# Nanobody variants against ribosomal protein eS24

The target is small ribosomal subunit protein eS24 from unclassified Candidatus Bathyarchaeota.

Target sequence: MELKHVTYRYNPLLERKEVYFEIDHSDVGSTPKRAEVRKLLAEHFGVEVGKVIVRKIETTTGTMVTRGEAHIYDSVEMAMFVEPDYILKRNQVITEEGEKAEEASEG

Starting nanobody, numbered sequentially along its chain: EVQLLESGGGEVQPGGSLRLSCAASGFTISRYIMSWYRQAPGKQREWVSHINPLGSTGYAESVKGRFTISRDNAKNTLYLQMSSLRAEDTAVYYCARLDIIDYGNTLVWGQGTLVTVKP

Predicted starting complex, target first:
Amino acid sequence: MELKHVTYRYNPLLERKEVYFEIDHSDVGSTPKRAEVRKLLAEHFGVEVGKVIVRKIETTTGTMVTRGEAHIYDSVEMAMFVEPDYILKRNQVITEEGEKAEEASEG
Amino acid sequence: EVQLLESGGGEVQPGGSLRLSCAASGFTISRYIMSWYRQAPGKQREWVSHINPLGSTGYAESVKGRFTISRDNAKNTLYLQMSSLRAEDTAVYYCARLDIIDYGNTLVWGQGTLVTVKP
């Protein structure tokens, strides 16, 4: 799968990149999992995966293109301060109990 | 009731200094991202500086090295120390609290304090 049309702006107040992107996943045929998207963005921007928060992903029905929005924070601590718990859980930044997760590599 | 009350504005010569204060009530400033904005006549309000609960600070490029944001948590008060002031720093300065919501953010504003840098 391949990142396309990656754009971002930096928000200095929240100390994060606000990223918009597309993924062409015609090679794998299925909608990317959130963890896979986090890894792809982390590699693209050269940052630790723990700093990458996928906000939403949407695949157009009948296509192999997924569009998404993500936040990439300057620190994991800033991400945990700003993002609501349900987003942190979806991104495996915190556990279901609400504690900071070890770096997860799997979705 | 959330209130932000700025003070310390006034007239100053170029190269001079001022310290702005923002007394907060109804919330604890150390738990929020607190910021200063400014609005010059005929211009949009622009971000100047912030401090977050982790103690991290940021500055607009136009004020770096000249302005310092700080807070006194015991007094629940935010400060902006301004030095080496220039004519372009003339503006109404606003204290703001950032309220974070799922798909955006909202700023709670003070009333503003006028800073005038005279020739």
């Amino acid at each position: 799968m391949e990142l396309k049309h990656v754009t971002y702006r930096y928000n200095p107040l929240l100390e994060r990149k606000e990223v918009y992107f597309e993924i062409d996943h015609s090679d794998v045929g299925s909608t990317p999992k959130r963890a896979e998207v986090r890894k792809l963005l982390a590699e693209h921007f050269g940052v630790e995966v723990g700093k990458v928060i996928v906000r939403k992903i949407e695949t157009t029905t009948g296509t192999m293109v997924t569009r998404g929005e993500a936040h990439i924070y300057d620190s994991v601590e800033m991400a945990m301060f700003v993002e609501p718990d349900y987003i942190l859980k979806r991104n495996q930044v915190i556990t279901e109990e609400g504690e900071k997760a070890e770096e997860a590599s799997e979705g | 009731e959330v209130q932000l009350l700025e003070s310390g504005g006034g007239e100053v010569q170029p190269g001079g200094s001022l310290r702005l204060s923002c007394a907060a009530s109804g919330f604890t400033i150390s738990r929020y991202i607190m910021s200063w904005y400014r609005q010059a006549p005929g211009k949009q309000r622009e971000w100047v500086s912030h401090i977050n609960p982790l103690g991290s600070t940021g500055y607009a490029e136009s004020v770096k090295g000249r302005f310092t944001i700080s807070r006194d948590n015991a007094k629940n008060t935010l400060y902006l120390q301004m030095s080496s002031l220039r004519a372009e720093d003339t503006a109404v300065y606003y204290c703001a609290r950032l309220d974070i919501i799922d798909y955006g953010n909202t700023l709670v504003w003070g009333q503003g304090t006028l800073v005038t840098v005279k020739p």

All structures and binding outcomes here are computed predictions, not measurements.

## Variant 1

Problem: The starting nanobody is the first template. Its Ile33 (CDR1) rests against target Leu13, Met78 and Phe81, and Ser35 grazes target Leu13. In CDR2, His50 also touches that leucine and, like Ser56, hydrogen-bonds to target Glu15. What do I33W, S35Y, H50R and S56H do?

Solution: They are predicted to diminish binding greatly, and no reliable pose emerges. Four larger side chains may crowd the interface, although no single edit can be blamed.

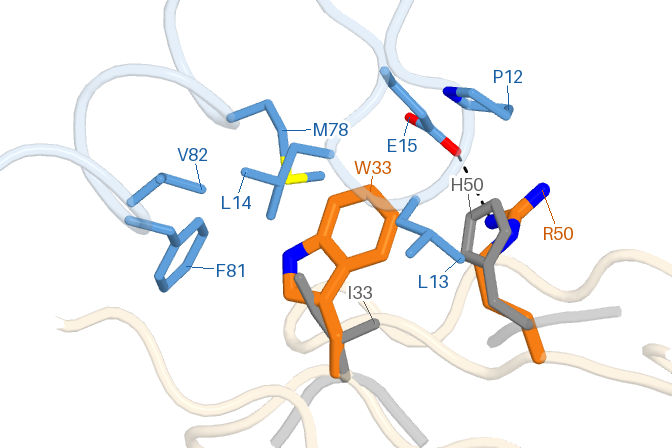
I33W and H50R (old side chains gray, new orange) beside target Pro12 through Glu15, Met78, Phe81 and Val82 (blue). Only one of the repeated predictions is pictured each time, with dashes for its possible hydrogen bonds; some don't hold up in repeat predictions, and the text doesn't count them.

## Variant 2

Problem: Binder Asn52 (CDR2) hydrogen-bonds to target Glu15 and touches Met78, while Leu54 meets target Glu77 and Met78. In CDR3, Leu98 covers target Leu13 and Leu14, and Leu107 has no consistent partner. How do N52T, L54F, L98A and L107D fare?

Solution: The variant scores far below the template. Its placement is uncertain, but it may lose polar and nonpolar contacts together.

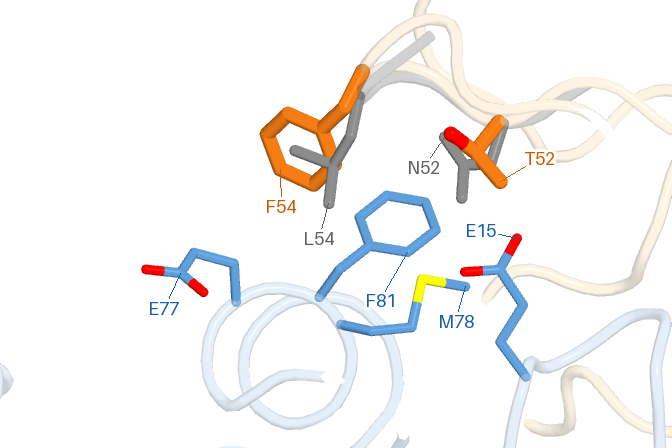
L54F and N52T, overlaid on the template's pose, with target Glu15, Glu77, Met78 and Phe81.

## Variant 3

Problem: L98A alone shortens the CDR3 side chain lying against target Leu13 and Leu14. What follows?

Solution: The nanobody is predicted to bind more weakly, without a dependable pose. Alanine probably leaves the two target leucines poorly covered.

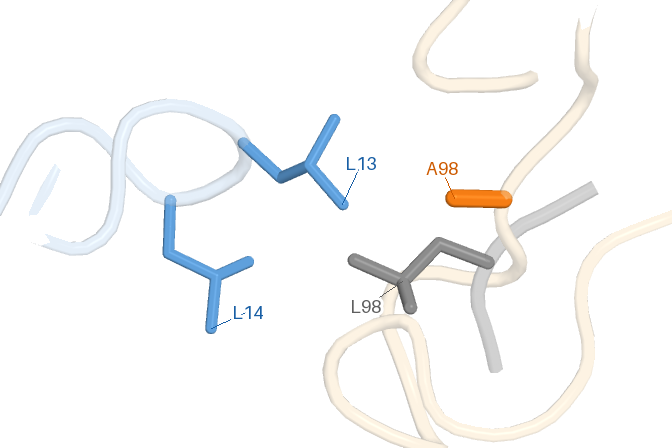
L98A beside target Leu13 and Leu14.

## Variant 4

Problem: Binder His50 contacts target Leu13 and Glu15, Leu54 meets target Glu77 and Met78, and Leu98 covers target Leu13 and Leu14. Asp102 in CDR3 brushes target Arg55 and Pro84. What comes of H50L, L54H, L98V and D102L?

Solution: The set is predicted to be damaging, and its contacts are unresolved. One possible cost is that leucine cannot reproduce the hydrogen bond from binder His50.

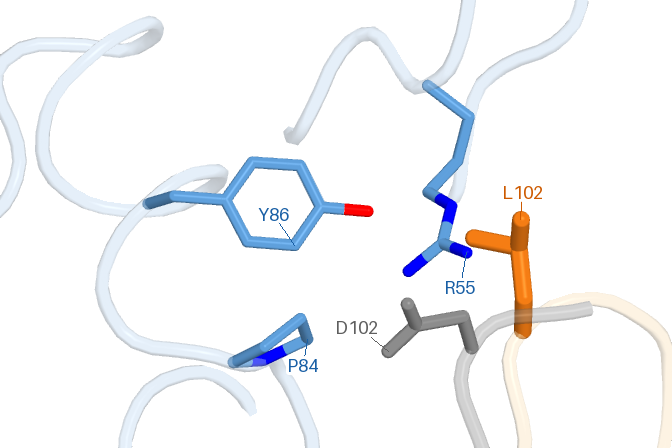
D102L, overlaid on the template's pose, with target Arg55, Pro84 and Tyr86.

## Variant 5

Problem: Binder Ile33 and Pro53 (CDR2) both touch target Phe81, Asn52 bonds to target Glu15, and Ile100 (CDR3) sits against target Leu14 and Val82. How do I33V, N52I, P53M and I100L compare?

Solution: Predicted binding is much weaker, with no trustworthy pose. Isoleucine cannot make asparagine's side-chain hydrogen bond, and the other edits may disturb the fit despite remaining nonpolar.

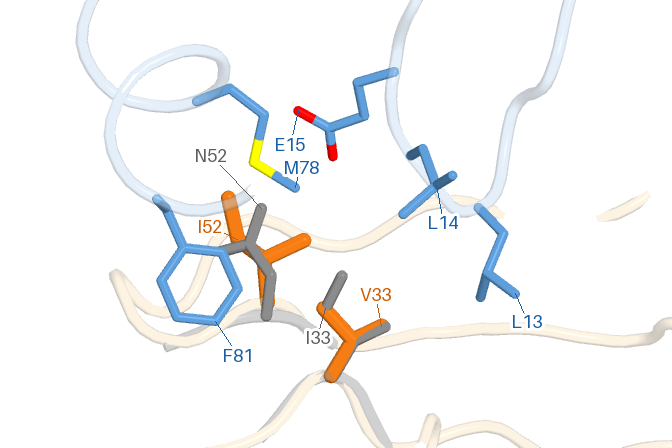
I33V and N52I, overlaid on the template's pose, with target Leu13, Leu14, Glu15, Met78 and Phe81.

## Variant 6

Problem: Binder Asn52 reaches both target Glu15 and Met78. What happens when N52L replaces its amide with a hydrocarbon of similar size?

Solution: This variant scores below the template and cannot be placed reliably. Leucine might suit the methionine, but it offers the glutamate no hydrogen bond.

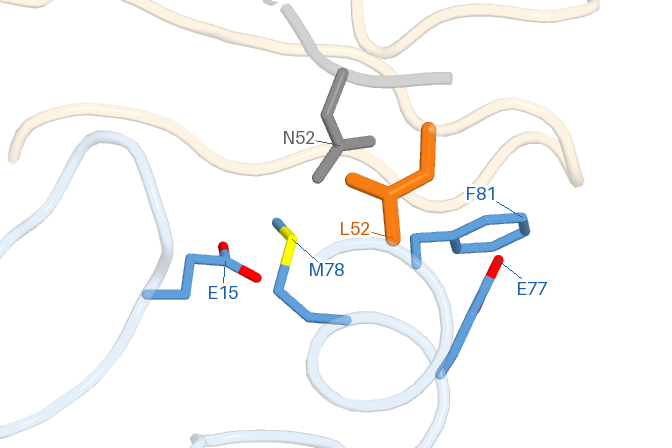
N52L with target Glu15, Glu77, Met78 and Phe81.

## Variant 7

Problem: N52V puts a shorter, branched side chain at the same CDR2 position, beside target Glu15 and Met78. What is its effect?

Solution: The edit is predicted to be severely damaging. The missing hydrogen bond probably matters again, but without a settled pose, contacts cannot explain why valine costs more than leucine.

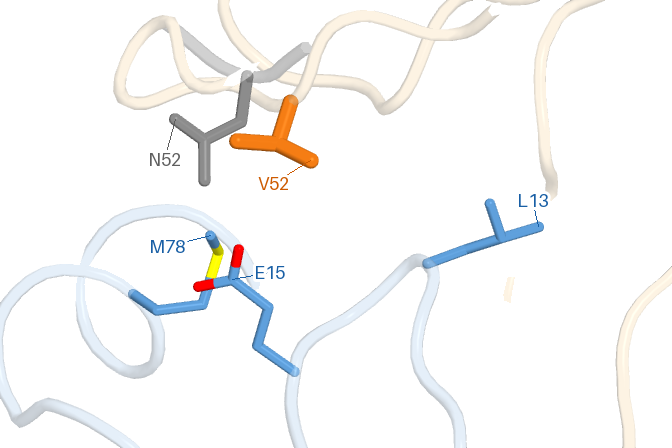
N52V with target Leu13, Glu15 and Met78.

## Variant 8

Problem: Binder Ile33, Pro53 and Leu54 together cover the target's helical residues Glu77, Met78 and Phe81, while binder Asp102 skims target Arg55 and Pro84. What do I33T, P53S, L54Y and D102R do?

Solution: The variant scores far below the template, with no clear binding mode. Hydroxyl groups may suit this largely nonpolar patch poorly, and the new arginine could repel target Arg55.

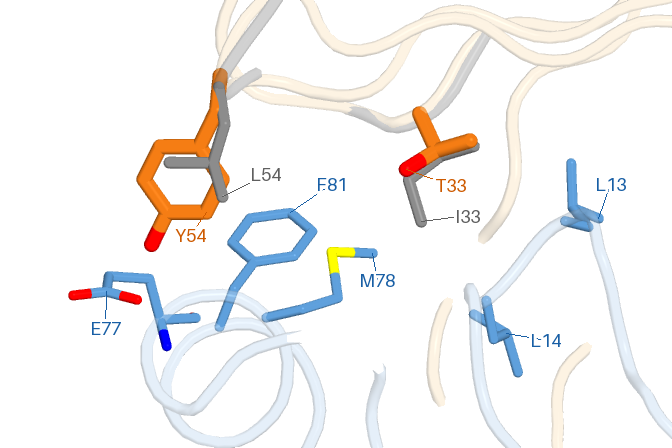
I33T and L54Y, overlaid on the template's pose, with target Leu13, Leu14, Glu77, Met78 and Phe81.

## Variant 9

Problem: Binder Ser35 grazes target Leu13, Leu54 meets target Glu77 and Met78, Ser56 bonds to target Glu15, and Tyr103 (CDR3) just reaches target Arg55. How do S35G, L54I, S56Y and Y103W fare?

Solution: Together they are predicted to diminish binding. The new contacts are uncertain, though tyrosine is plausibly too long to keep serine's bond to the glutamate.

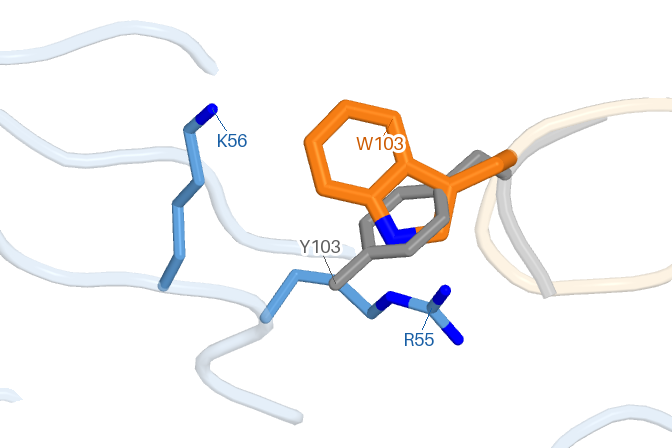
Y103W, overlaid on the template's pose, with target Arg55 and Lys56.

## Variant 10

Problem: L98W places a large aromatic side chain where CDR3 meets target Leu13 and Leu14. How does binding respond?

Solution: The nanobody is predicted to bind more weakly, so the starting design remains the template. No firm pose is available, but tryptophan may be too bulky here.

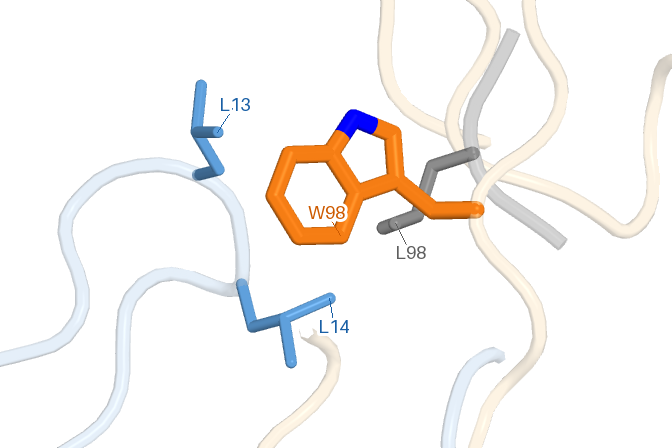
L98W beside target Leu13 and Leu14.

## Variant 11

Problem: Binder Asn52 contacts target Glu15 and Met78, and Leu98 covers target Leu13 and Leu14. Farther along CDR3, Asp102 brushes target Arg55 and Pro84, and Asn105 grazes target Leu14. What comes of N52T, L98A, D102G and N105Y?

Solution: The variant is predicted to bind more tightly and becomes the template. Binder Tyr105 now covers target Leu13 and Leu14, perhaps replacing the packing given up by L98A, which scores poorly alone. Thr52 still touches target Met78 but loses the Glu15 bond, and Gly102 skims target Val82 and Pro84.

Elsewhere, binder His50 gains a hydrogen bond to the backbone of target Pro12. Binder Tyr103 settles against target Arg55 and bonds through its own backbone to target Arg16. Glycine's flexibility may let CDR3 adjust, but no edit can be credited separately.

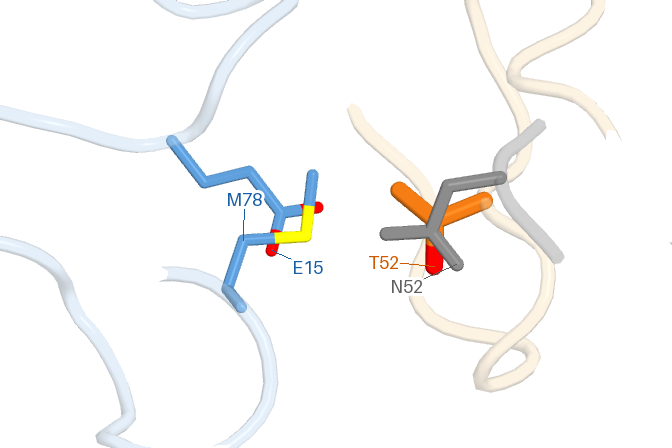
N52T with target Glu15 and Met78.

## Variant 12

Problem: Binder His50 engages target Pro12, Leu13 and Glu15, and Leu54 meets target Glu77 and Met78. In CDR3, Ile100 touches target Val82 and Tyr105 covers target Leu13 and Leu14. What do H50Y, L54W, I100V and Y105F do?

Solution: They are predicted to diminish binding sharply and leave the pose undefined. Tyrosine may not fit where binder His50 makes its hydrogen bonds, though the other edits could contribute.

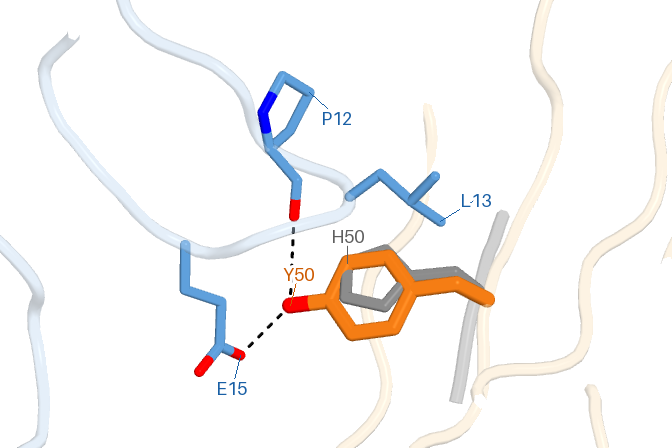
H50Y with target Pro12, Leu13 and Glu15.

## Variant 13

Problem: Binder Thr52 leans on target Met78. What happens when T52N returns this CDR2 position to asparagine?

Solution: The edit is predicted to boost binding and joins the template. Asn52 regains its hydrogen bond to target Glu15, while binder His50 loses its bond to the target Pro12 backbone. This isolated comparison suggests that the amide reaches the glutamate better than threonine's shorter side chain does.

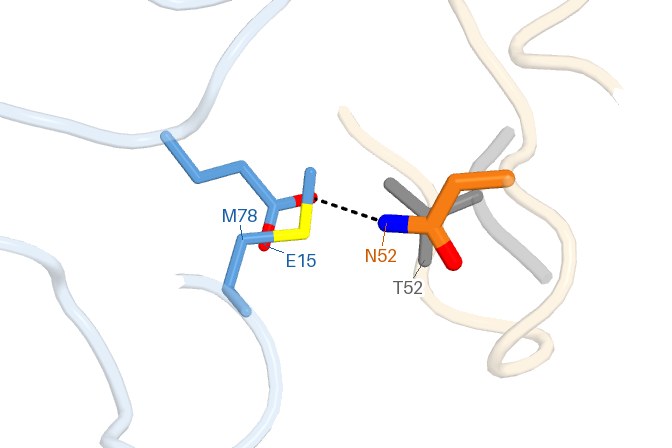
T52N with target Glu15 and Met78.

## Variant 14

Problem: Binder Ser35 grazes target Leu13, His50 bonds to target Glu15, and Leu54 meets target Glu77 and Met78. Binder Tyr103 now hydrogen-bonds to both target Arg16 and Arg55. How do S35L, H50F, L54K and Y103W compare?

Solution: The variant scores far below the template and lacks a convincing pose. Phenylalanine cannot bond to the glutamate and tryptophan lacks tyrosine's hydroxyl, so lost polar contacts are a plausible cause.

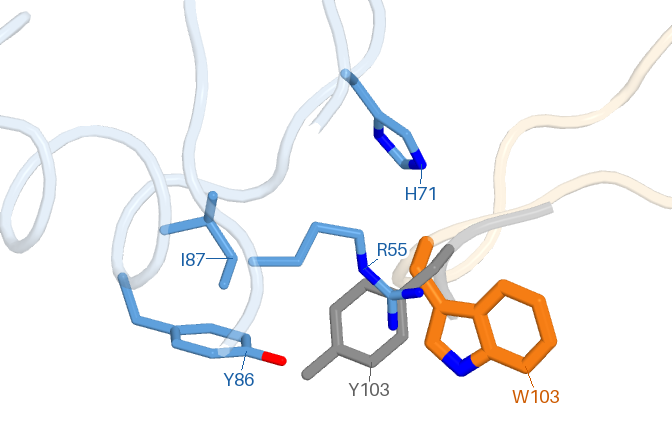
Y103W with target Arg55, His71, Tyr86 and Ile87.

## Variant 15

Problem: Binder Leu54 meets target Glu77 and Met78. In CDR3, Ile100 rests on target Phe81 and Val82, Tyr103 engages target Arg16 and Arg55, and Gly104 brushes target Arg16. What follows from L54H, I100D, Y103R and G104D?

Solution: The combination is predicted to be damaging and is not kept. Binder His54 touches only target Glu77, Asp100 has no stable partner, and Asp104 skims target Leu14 and Arg16. Binder Arg103 keeps the backbone bond and forms a salt bridge with target Glu69, but lies near the likewise positive target Arg55.

Binder Ser56 also loses its bond to target Glu15. These losses and the charge repulsion probably outweigh the salt bridge and the new packing of binder Asn52 on target Met78 and binder Ile101 on target Leu14 and Phe81.

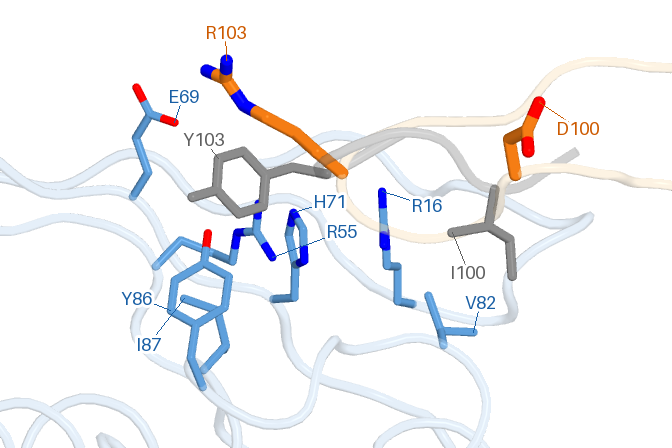
Y103R and I100D with target Arg16, Arg55, Glu69, His71, Val82, Tyr86 and Ile87.

## Variant 16

Problem: In CDR2, Pro53 touches target Phe81 and Leu54 meets target Glu77 and Met78. In CDR3, Tyr103 engages target Arg16 and Arg55, and Gly104 brushes target Arg16. What comes of P53L, L54F, Y103T and G104D?

Solution: The variant scores above the template, and all four edits are kept. Binder Leu53 retains the contact with target Phe81, Phe54 spans target Glu77, Met78 and Phe81, and Asn52 again touches target Met78. Binder Thr103 preserves the backbone bond to target Arg16 and lies against target Arg55 and Glu83. Binder Asp104 only grazes target Asn11, Leu14 and Arg16.

Broader nonpolar coverage of the helical patch may explain the gain. However, none of these edits is tested alone, and L54F and G104D also occur in lower-scoring variants.

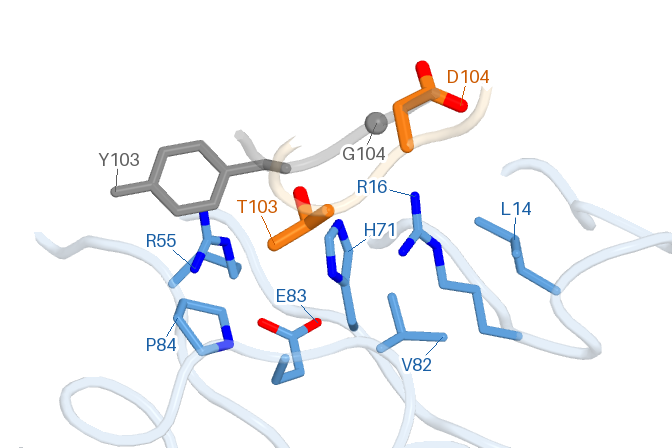
Y103T and G104D with target Leu14, Arg16, Arg55, His71, Val82, Glu83 and Pro84.

## What this target wants from a binder

Variant 16 is the best overall and is predicted to bind much more tightly than the start, with moderate confidence in its modelled interface. It carries P53L, L54F, L98A, D102G, Y103T, G104D and N105Y.

Final sequence: EVQLLESGGGEVQPGGSLRLSCAASGFTISRYIMSWYRQAPGKQREWVSHINLFGSTGYAESVKGRFTISRDNAKNTLYLQMSSLRAEDTAVYYCARADIIGTDYTLVWGQGTLVTVKP

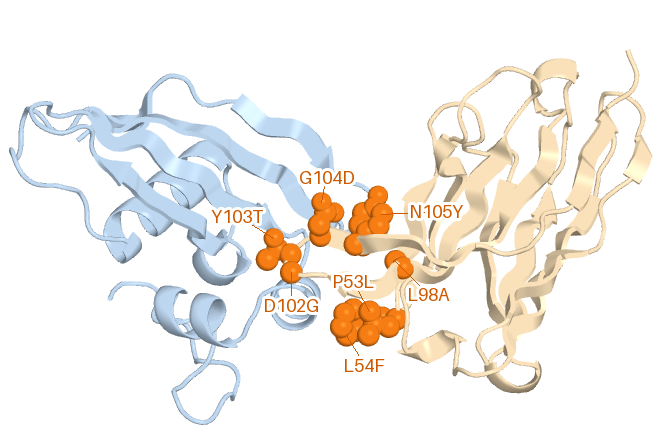
The final complex, with the target pale blue, the binder pale orange and side chains that differ from the start as orange spheres.

The predictions favor hydrogen-bond donors around target Glu15: binder His50, Asn52 and Ser56, with the most direct evidence for Asn52. Around them, they favor nonpolar and aromatic side chains. Binder Ile33, Leu53, Phe54 and Ile100 surround target Phe81, while framework Trp47 and CDR3 Tyr105 cover the target loop from Pro12 to Leu14. Binder position 103 bonds to target Arg16 through its backbone, and both tyrosine and threonine, being uncharged, appear compatible with target Arg55.

The predictions argue against purely nonpolar side chains at binder position 52, tryptophan at 98, and shortening Leu98 unless another residue covers the target leucines. More tentatively, since these edits come only in groups, they disfavor replacing Ile33, His50 or Ser56, or placing aspartate at 100 or arginine at 103.